Target, a DUF4124 domain-containing protein from an unclassified Sphingobacterium: MMVLALVIGVATMSFKMASSSQVFHYTDTADPGNFANPANWEPGGVTGGCTPGETYPCEITVEDQQDLITQLDGKDNEDVLIMADNTRD

Starting nanobody, numbered sequentially along the chain: QVQLVEYGGGSVQAGGYLRLSCVASGSTFRIYAMGWYRQAPGKERELVASITKLGSTDYADSVKGRFTISRDNAKNTVYLQMNSLKPEDTAVYYCAASLRRDGDFDYWGQGTQVTVSS

The two are predicted to dock like this:
Amino acid sequence: MMVLALVIGVATMSFKMASSSQVFHYTDTADPGNFANPANWEPGGVTGGCTPGETYPCEITVEDQQDLITQLDGKDNEDVLIMADNTRD
Amino acid sequence: QVQLVEYGGGSVQAGGYLRLSCVASGSTFRIYAMGWYRQAPGKERELVASITKLGSTDYADSVKGRFTISRDNAKNTVYLQMNSLKPEDTAVYYCAASLRRDGDFDYWGQGTQVTVSS
């Protein structure tokens, strides 16, 4: 009886995750020109914001670093430009 | 840089419809968020509709249910279907493009006149 009630309570609570998000910014330093390489992305937004341009992704919002890696996997550069929040020169 | 040209403006009676097109050139259209603004004489320019590069849309309350924004990335074109037009929809309509997260638009067309008579 008590074991069944605990299982029900835990199952319903674990389904309601708090949403989280993180901003990463693109640096083009570790592996220049490979937008989908997670090594080119650092935590945090760009101080002062991004000046608009078409050349590089600028910022991306994901749940965490593991989500960043997963979302970038298999993407080409144009895919990443589309995925990014904004783009820069 | 991206260049934008609007088509499809004109005069129509209240209750009528128009479809505006905005053709983009000189750039990679798929990475832009797009928007339609309008400005009536003596009034401030207002956002009518926007569409993200992934296709999510947003509308001004005054046009919800009557106007539809869409994009065709293969044709580098964004559309505004305007149904159930009212005299207060009379304005110059501008196509705009953005590379910014916050939706500020840096690139603008020359505009097309829409006139709705009662």
């Amino acid at each position: 009886m008590m074991v069944l009630a605990l299982v029900i309570g835990v199952a319903t609570m674990s389904f309601k995750m708090a949403s989280s998000s993180q901003v990463f910014h693109y640096t083009d330093t570790a592996d220049p020109g490979n937008f989908a390489n997670p090594a080119n992305w650092e935590p945090g937004g760009v101080t002062g914001g991004c000046t608009p341009g078409e050349t590089y992704p600028c910022e991306i919002t994901v749940e965490d670093q593991q989500d960043l890696i997963t979302q970038l996997d298999g993407k080409d550069n144009e895919d990443v430009l589309i995925m990014a929040d904004n783009t820069r020169d | 840089q991206v260049q934008l040209v609007e088509y499809g403006g004109g005069s129509v009676q209240a209750g009528g419809y128009l479809r505006l097109s905005c053709v983009a050139s000189g750039s990679t259209f798929r990475i832009y968020a797009m928007g339609w603004y309008r400005q009536a004489p003596g009034k401030e320019r207002e956002l009518v509709a926007s569409i993200t590069k992934l296709g999510s849309t947003d509308y001004a309350d005054s046009v919800k249910g009557r106007f539809t924004i869409s994009r065709d990335n293969a044709k580098n074109t964004v559309y505004l279907q305007m149904n159930s037009l009212k005299p207060e929809d009379t304005a110059v309509y501008y196509c705009a493009a953005s590379l910014r997260r916050d939706g500020d638009f840096d690139y603008w067309g020359q505009g097309t006149q829409v006139t709705v008579s009662s």

All structures and binding effects below were computed by a prediction model and are plausible estimates, not measurements.

## Candidate 1: R30N and L99F

The short version for R30N with L99F: much worse predicted binding. In the starting binder, CDR1 Arg30 formed a salt bridge with target Glu78, while CDR3 Leu99 lay against target Pro52 and Gly53. The variant could not be placed reliably, so neither swap could be singled out. The starting design remained the baseline.

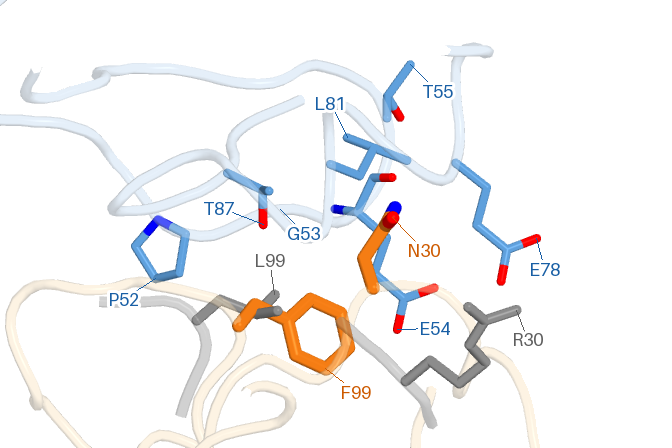
R30N and L99F overlaid on the earlier pose near target Pro52, Gly53 and Glu78, with old side chains gray, new ones orange and target residues blue. Only one of the repeated predictions is pictured each time, with dashes for its possible hydrogen bonds; the text counts only contacts that most of the models share.

## Candidate 2: I31L and K53R

Given I31L and K53R, the binder was predicted to bind far worse. Its Ile31 had rested against target Glu54 and Leu81, and CDR2 Lys53 had hydrogen-bonded to the backbone of target Leu81 and Ala84. Both swaps preserved chemical class, yet no dependable complex emerged, suggesting that shape mattered at one or both sites.

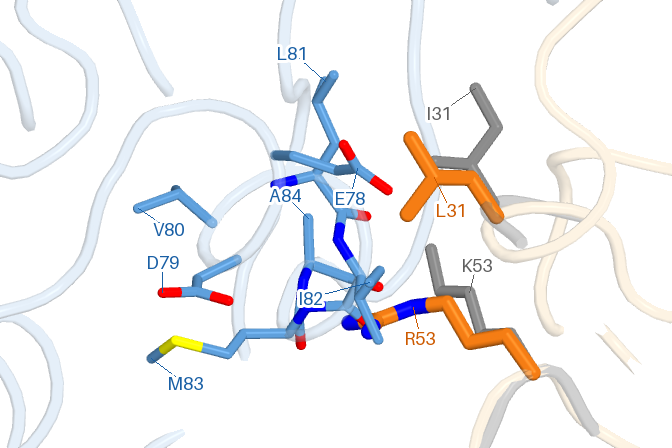
I31L and K53R overlaid on the earlier pose near target Leu81, Ile82 and Ala84.

## Candidate 3: S27G and R101K

The S27G and R101K variant was expected to bind more tightly than the baseline. In CDR1, Gly27 gave up the serine's hydrogen bond to target Glu54, but neighboring binder Thr28 now bonded to that glutamate through backbone and side chain. In CDR3, Arg101 had formed salt bridges with target Glu59 and Asp85; lysine kept the former and still lay against Asp85. Glycine's flexibility may have let CDR1 settle better, although its effect was not isolated. Both swaps were carried forward.

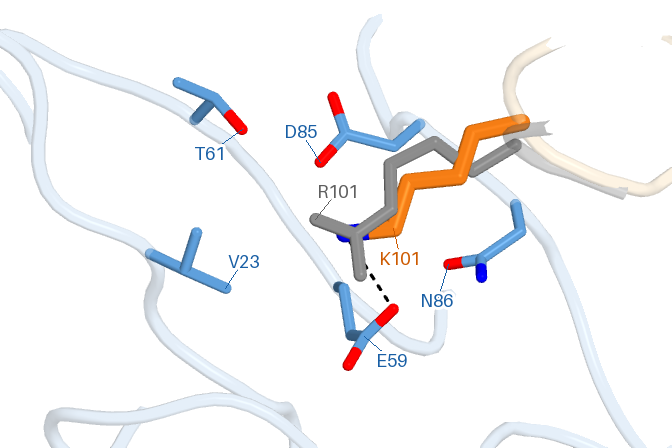
R101K beside target Glu59 and Asp85.

## Candidate 4: T28H and R30I

Our model estimated that T28H with R30I boosted binding. Binder His28 kept the backbone hydrogen bond to target Glu54 but lost the one made by the threonine side chain. Binder Ile30 leaned against target Glu78 where arginine had formed a salt bridge. These losses of polar contacts did not explain the gain. Both swaps entered the baseline.

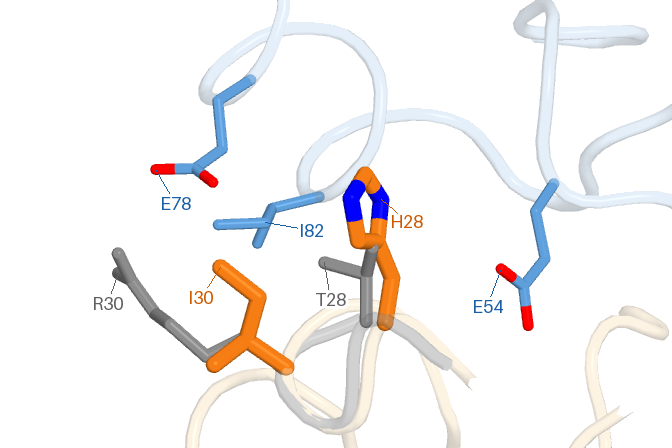
T28H and R30I beside target Glu54, Glu78 and Ile82.

## Candidate 5: H28R and Y32W

H28R with Y32W was evaluated for its effect on binding, and the prediction was strongly unfavorable. Binder Arg28 added a salt bridge to target Glu78 and contact with Leu81. Binder Trp32 hydrogen-bonded to target Glu54, as tyrosine had, but no longer nestled against it, and binder Leu99 lost its backbone hydrogen bond to target Thr87. The bulkier CDR1 may have shifted the binder enough to outweigh the new contacts.

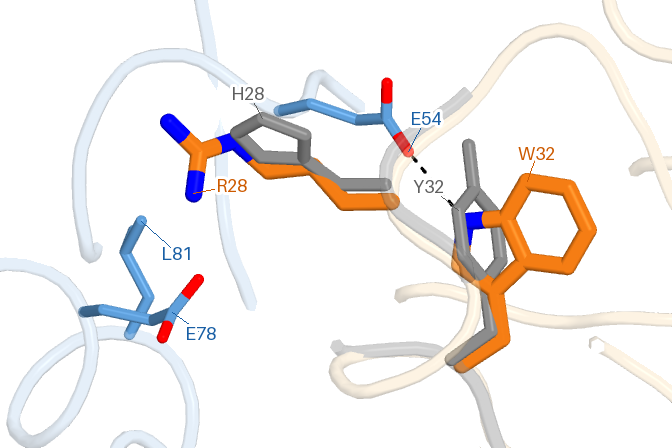
H28R and Y32W beside target Glu54, Glu78 and Leu81.

## Candidate 6: K53L and L54F

In short, K53L with L54F gave far weaker predicted binding. Both original CDR2 residues had touched target Ile82, and the variant had no trustworthy placement. Leucine lacks the amino group with which lysine can donate hydrogen bonds to backbone carbonyls, so the links to target Leu81 and Ala84 were a plausible loss.

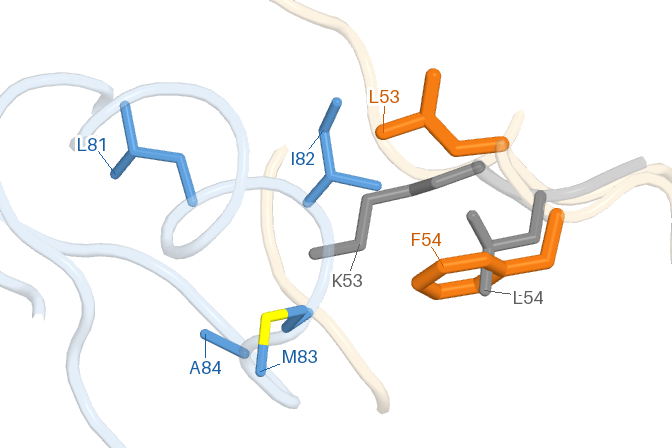
K53L and L54F overlaid on the earlier pose near target Leu81 through Ala84.

## Candidate 7: Y32L and K53R

With Y32L and K53R, the binder was expected to hold the target much less well. Its position became uncertain. Leucine could not supply the hydroxyl or flat ring that binder Tyr32 had offered target Glu54, and arginine may have fitted poorly where binder Lys53 had met the target backbone.

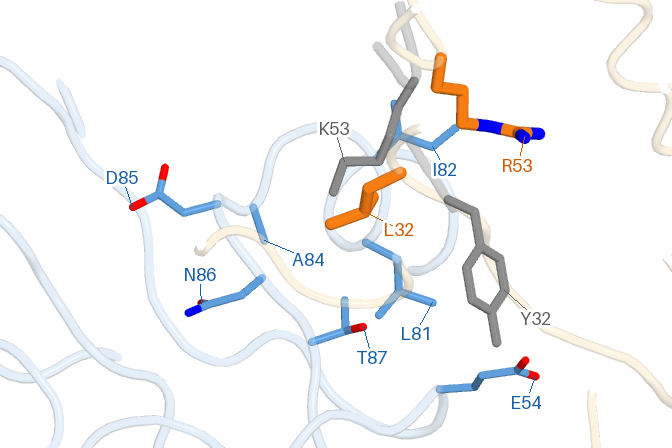
Y32L and K53R overlaid on the earlier pose near target Glu54, Leu81 and Ala84.

## Candidate 8: L99S and R100T

The L99S and R100T variant was predicted to bind far less tightly than the baseline. Binder Leu99 had covered target Pro52 and Gly53, with binder Arg100 also against the proline. No reliable arrangement was found. Short polar side chains probably offered too little surface to this nonpolar stretch of target loop.

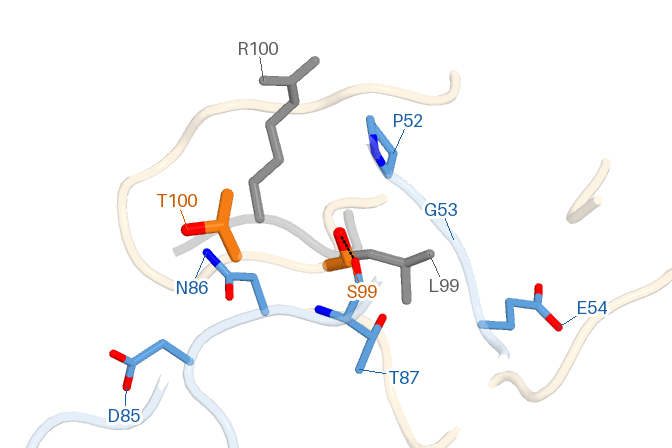
L99S and R100T near target Pro52, Gly53 and Thr87.

## Candidate 9: K53V and Y107Q

Our model estimated that K53V with Y107Q sharply diminished binding, and it could not settle on a complex. Tyr107 in the binder's CDR3 had only grazed target Pro52, whereas binder Lys53 had bonded to the target backbone. Valine's short, nonpolar side chain was therefore the likelier cause, though it was not tested alone.

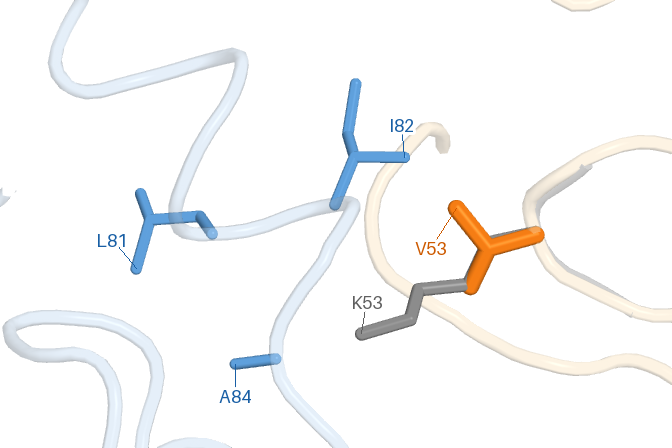
K53V overlaid on the earlier pose near target Leu81, Ile82 and Ala84.

## Candidate 10: L99T and K101N

L99T with K101N was assessed for binding, and the computed verdict was strongly unfavorable. Binder Thr99 merely brushed target Pro52, Gly53 and Thr87, which leucine had engaged. Neutral Asn101 lost the binder's salt bridge to target Glu59, and binder Arg100 moved from target Pro52 to Asn86. The shorter side chains appeared to loosen CDR3 as a whole.

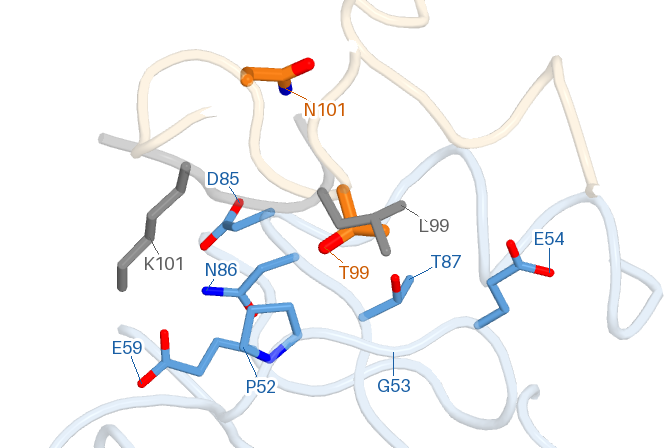
L99T and K101N near target Pro52, Glu59 and Asp85.

## Candidate 11: I31V and K53Y

The brief forecast for I31V with K53Y: much poorer binding. The variant yielded no credible geometry. Valine trimmed the binder side chain that had met target Glu54 and Leu81, while tyrosine put a rigid ring where a flexible lysine had reached the target backbone. Either could have spoiled the fit.

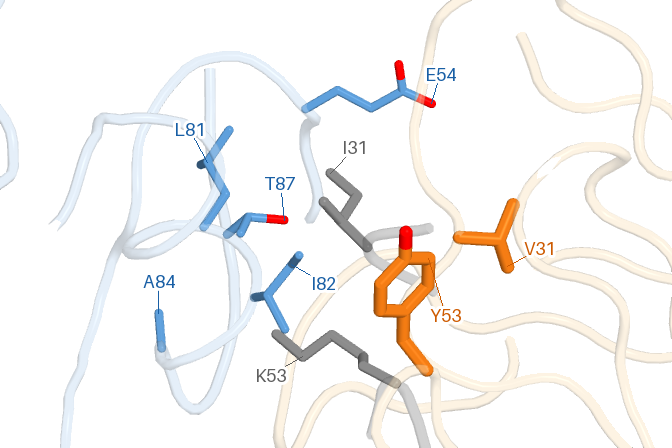
I31V and K53Y overlaid on the earlier pose near target Glu54, Leu81 and Ala84.

## Candidate 12: L54F and K101Y

Once given L54F and K101Y, the binder was predicted to bind far more weakly. Its new contacts could not be assigned. Tyrosine removed the positive charge that binder Lys101 had presented to target Glu59, and phenylalanine may have fitted against target Ile82 less well than binder Leu54 had.

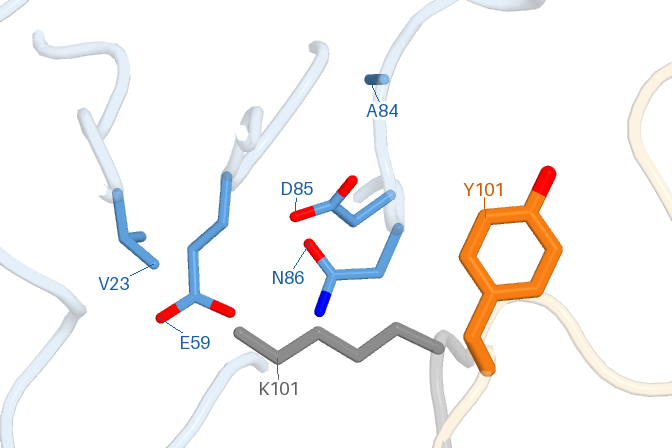
K101Y near target Glu59 and Asp85.

## Candidate 13: I30R and L54R

The I30R and L54R variant was expected to bind more tightly than the baseline. Restoring binder Arg30 recovered the salt bridge with target Glu78. Binder Arg54 replaced leucine's nonpolar contact with hydrogen bonds to the backbone of target Ile82 and Met83. These residues lay at the end of a helix, where exposed carbonyls generally suit a positively charged donor. Either interaction could have contributed, and both swaps were carried forward.

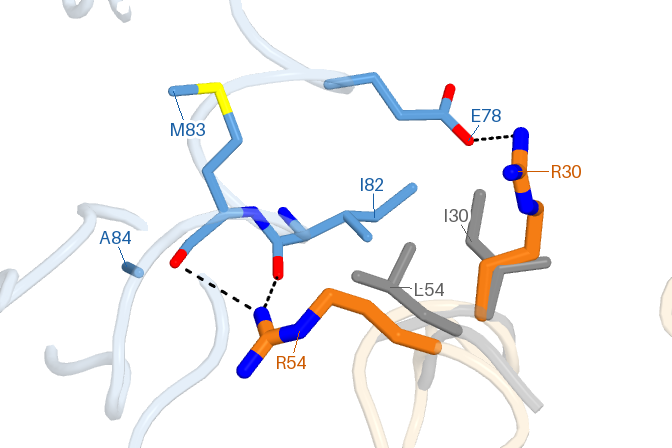
I30R and L54R beside target Glu78, Ile82 and Met83.

## Candidate 14: Y32R and D106L

Our model estimated that Y32R with D106L greatly reduced binding. Binder Tyr32 had bonded to and rested against target Glu54, while CDR3 Asp106 had scarcely reached target Pro52. With no dependable structure the cause stayed open, but a positive charge near the glutamate may have been no substitute for the tyrosine's fit.

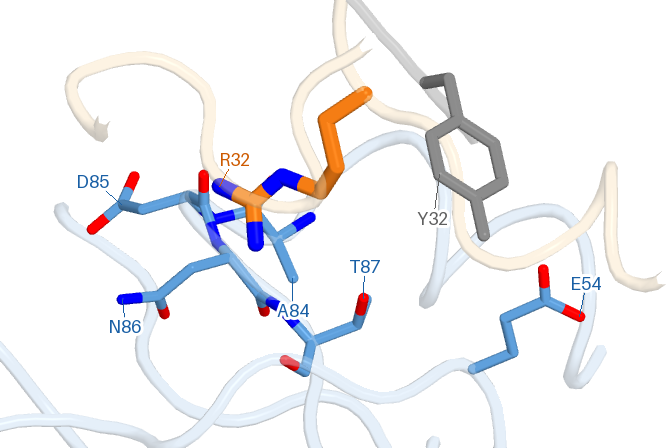
Y32R overlaid on the earlier pose near target Glu54 and Thr87.

## Candidate 15: G27V and R100N

G27V with R100N was evaluated, and the predicted effect on binding was highly unfavorable. Binder Val27, like glycine, only skimmed target Glu54. Binder Asn100 lay against target Asn86 instead of Pro52, and binder Lys101 switched its salt bridge from target Glu59 to Asp85. New hydrogen bonds to the backbone of target Ile82 and Asp85 apparently did not compensate. CDR3 may have slipped from its preferred seat, or valine may have constrained CDR1.

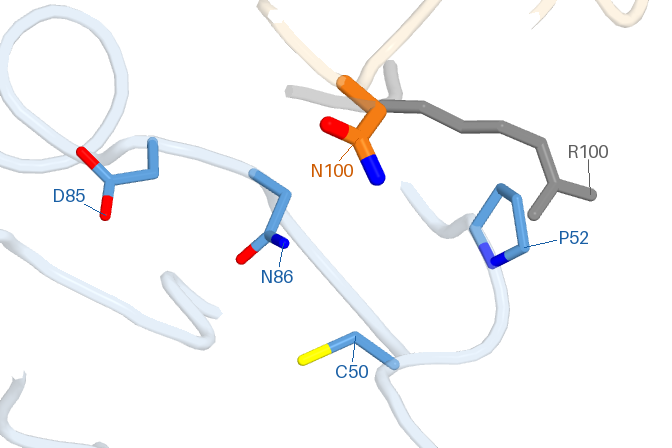
R100N near target Pro52, Asp85 and Asn86.

## Candidate 16: R30L and I31M

In brief, R30L with I31M gave much worse modelled binding. No convincing complex was obtained. Leucine could not keep binder Arg30's salt bridge to target Glu78, but candidate 4 had improved without that bridge. Suspicion thus fell somewhat more on replacing the binder's branched Ile31, beside target Glu54 and Leu81, with flexible methionine.

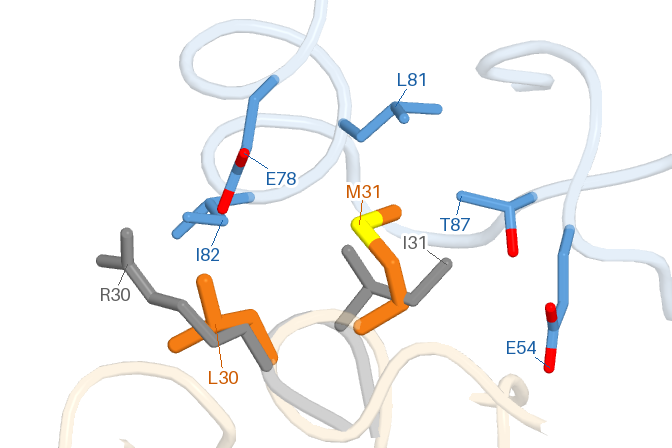
R30L and I31M overlaid on the earlier pose near target Glu54, Glu78 and Leu81.

## Candidate 17: H28S and K53R

Given H28S and K53R, the binder was expected to bind far worse, and its placement was unresolved. In the baseline, binder His28 had touched target Glu78 and bonded through its backbone to target Glu54. Serine could in principle keep that bond, pointing tentatively to arginine's fit at the end of the target helix.

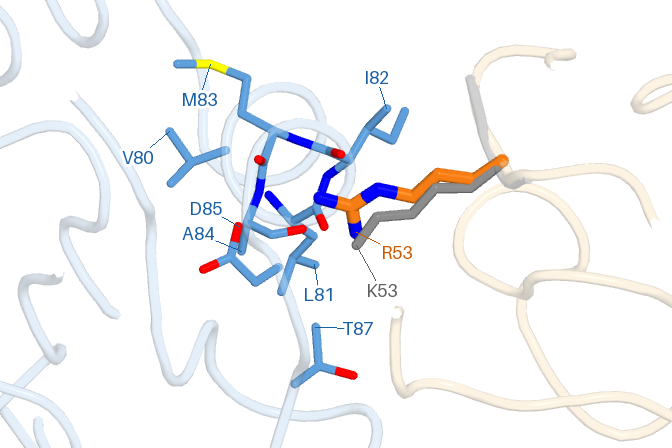
K53R overlaid on the earlier pose near target Leu81, Ile82 and Ala84.

## Candidate 18: K53R and R100G

The K53R and R100G variant was predicted to bind much less tightly than the baseline. It could not be positioned with confidence. Glycine removed the binder side chain that had met target Pro52, and arginine's broad guanidinium group may again have failed to reproduce lysine's bonds to target Leu81 and Ala84.

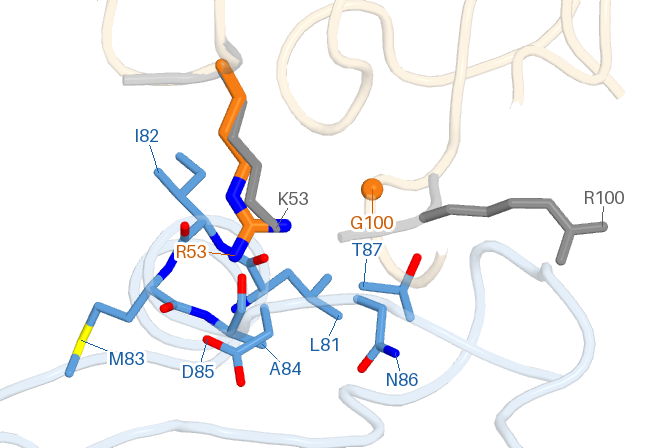
K53R and R100G overlaid on the earlier pose near target Leu81, Ala84 and Asn86.

## Final design and target preferences

Candidate 13 was the best design, with far better predicted binding than the start. It carried S27G, T28H, L54R and R101K, position 30 having returned to arginine.

Final sequence: QVQLVEYGGGSVQAGGYLRLSCVASGGHFRIYAMGWYRQAPGKERELVASITKRGSTDYADSVKGRFTISRDNAKNTVYLQMNSLKPEDTAVYYCAASLRKDGDFDYWGQGTQVTVSS

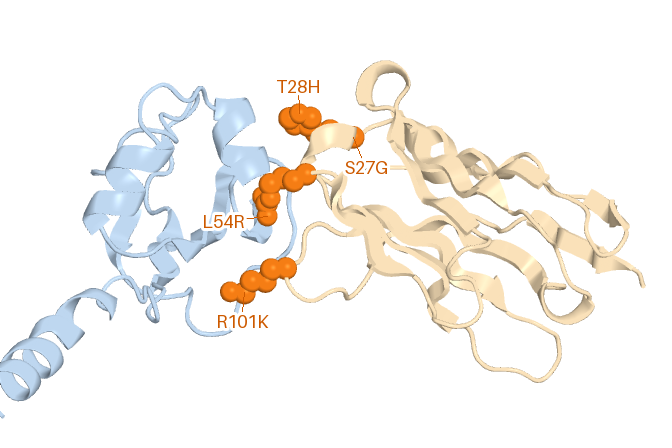
The final complex, with the target pale blue, the binder pale orange and side chains that differ from the start as orange spheres.

Because all swaps came in pairs, preferences at single positions remained inferences. In CDR1, the predictions favored binder Ile31 against target Glu54 and Leu81, with binder Tyr32 and the backbone of His28 bonding to that glutamate, preceded by a flexible Gly27. Binder position 30 accepted arginine or isoleucine opposite target Glu78.

In CDR2, they favored positively charged donors, Lys53 and Arg54, facing the target backbone from Leu81 to Ala84. In CDR3, they favored the hydrocarbon surface of Leu99 and Arg100 against target Pro52, and Lys101 paired with target Glu59.

The predictions argued against replacing binder Lys53, even with arginine, and against altering Ile31 or Tyr32, shortening residues 99 and 100, placing phenylalanine at 54 or 99, or removing the charge at 101.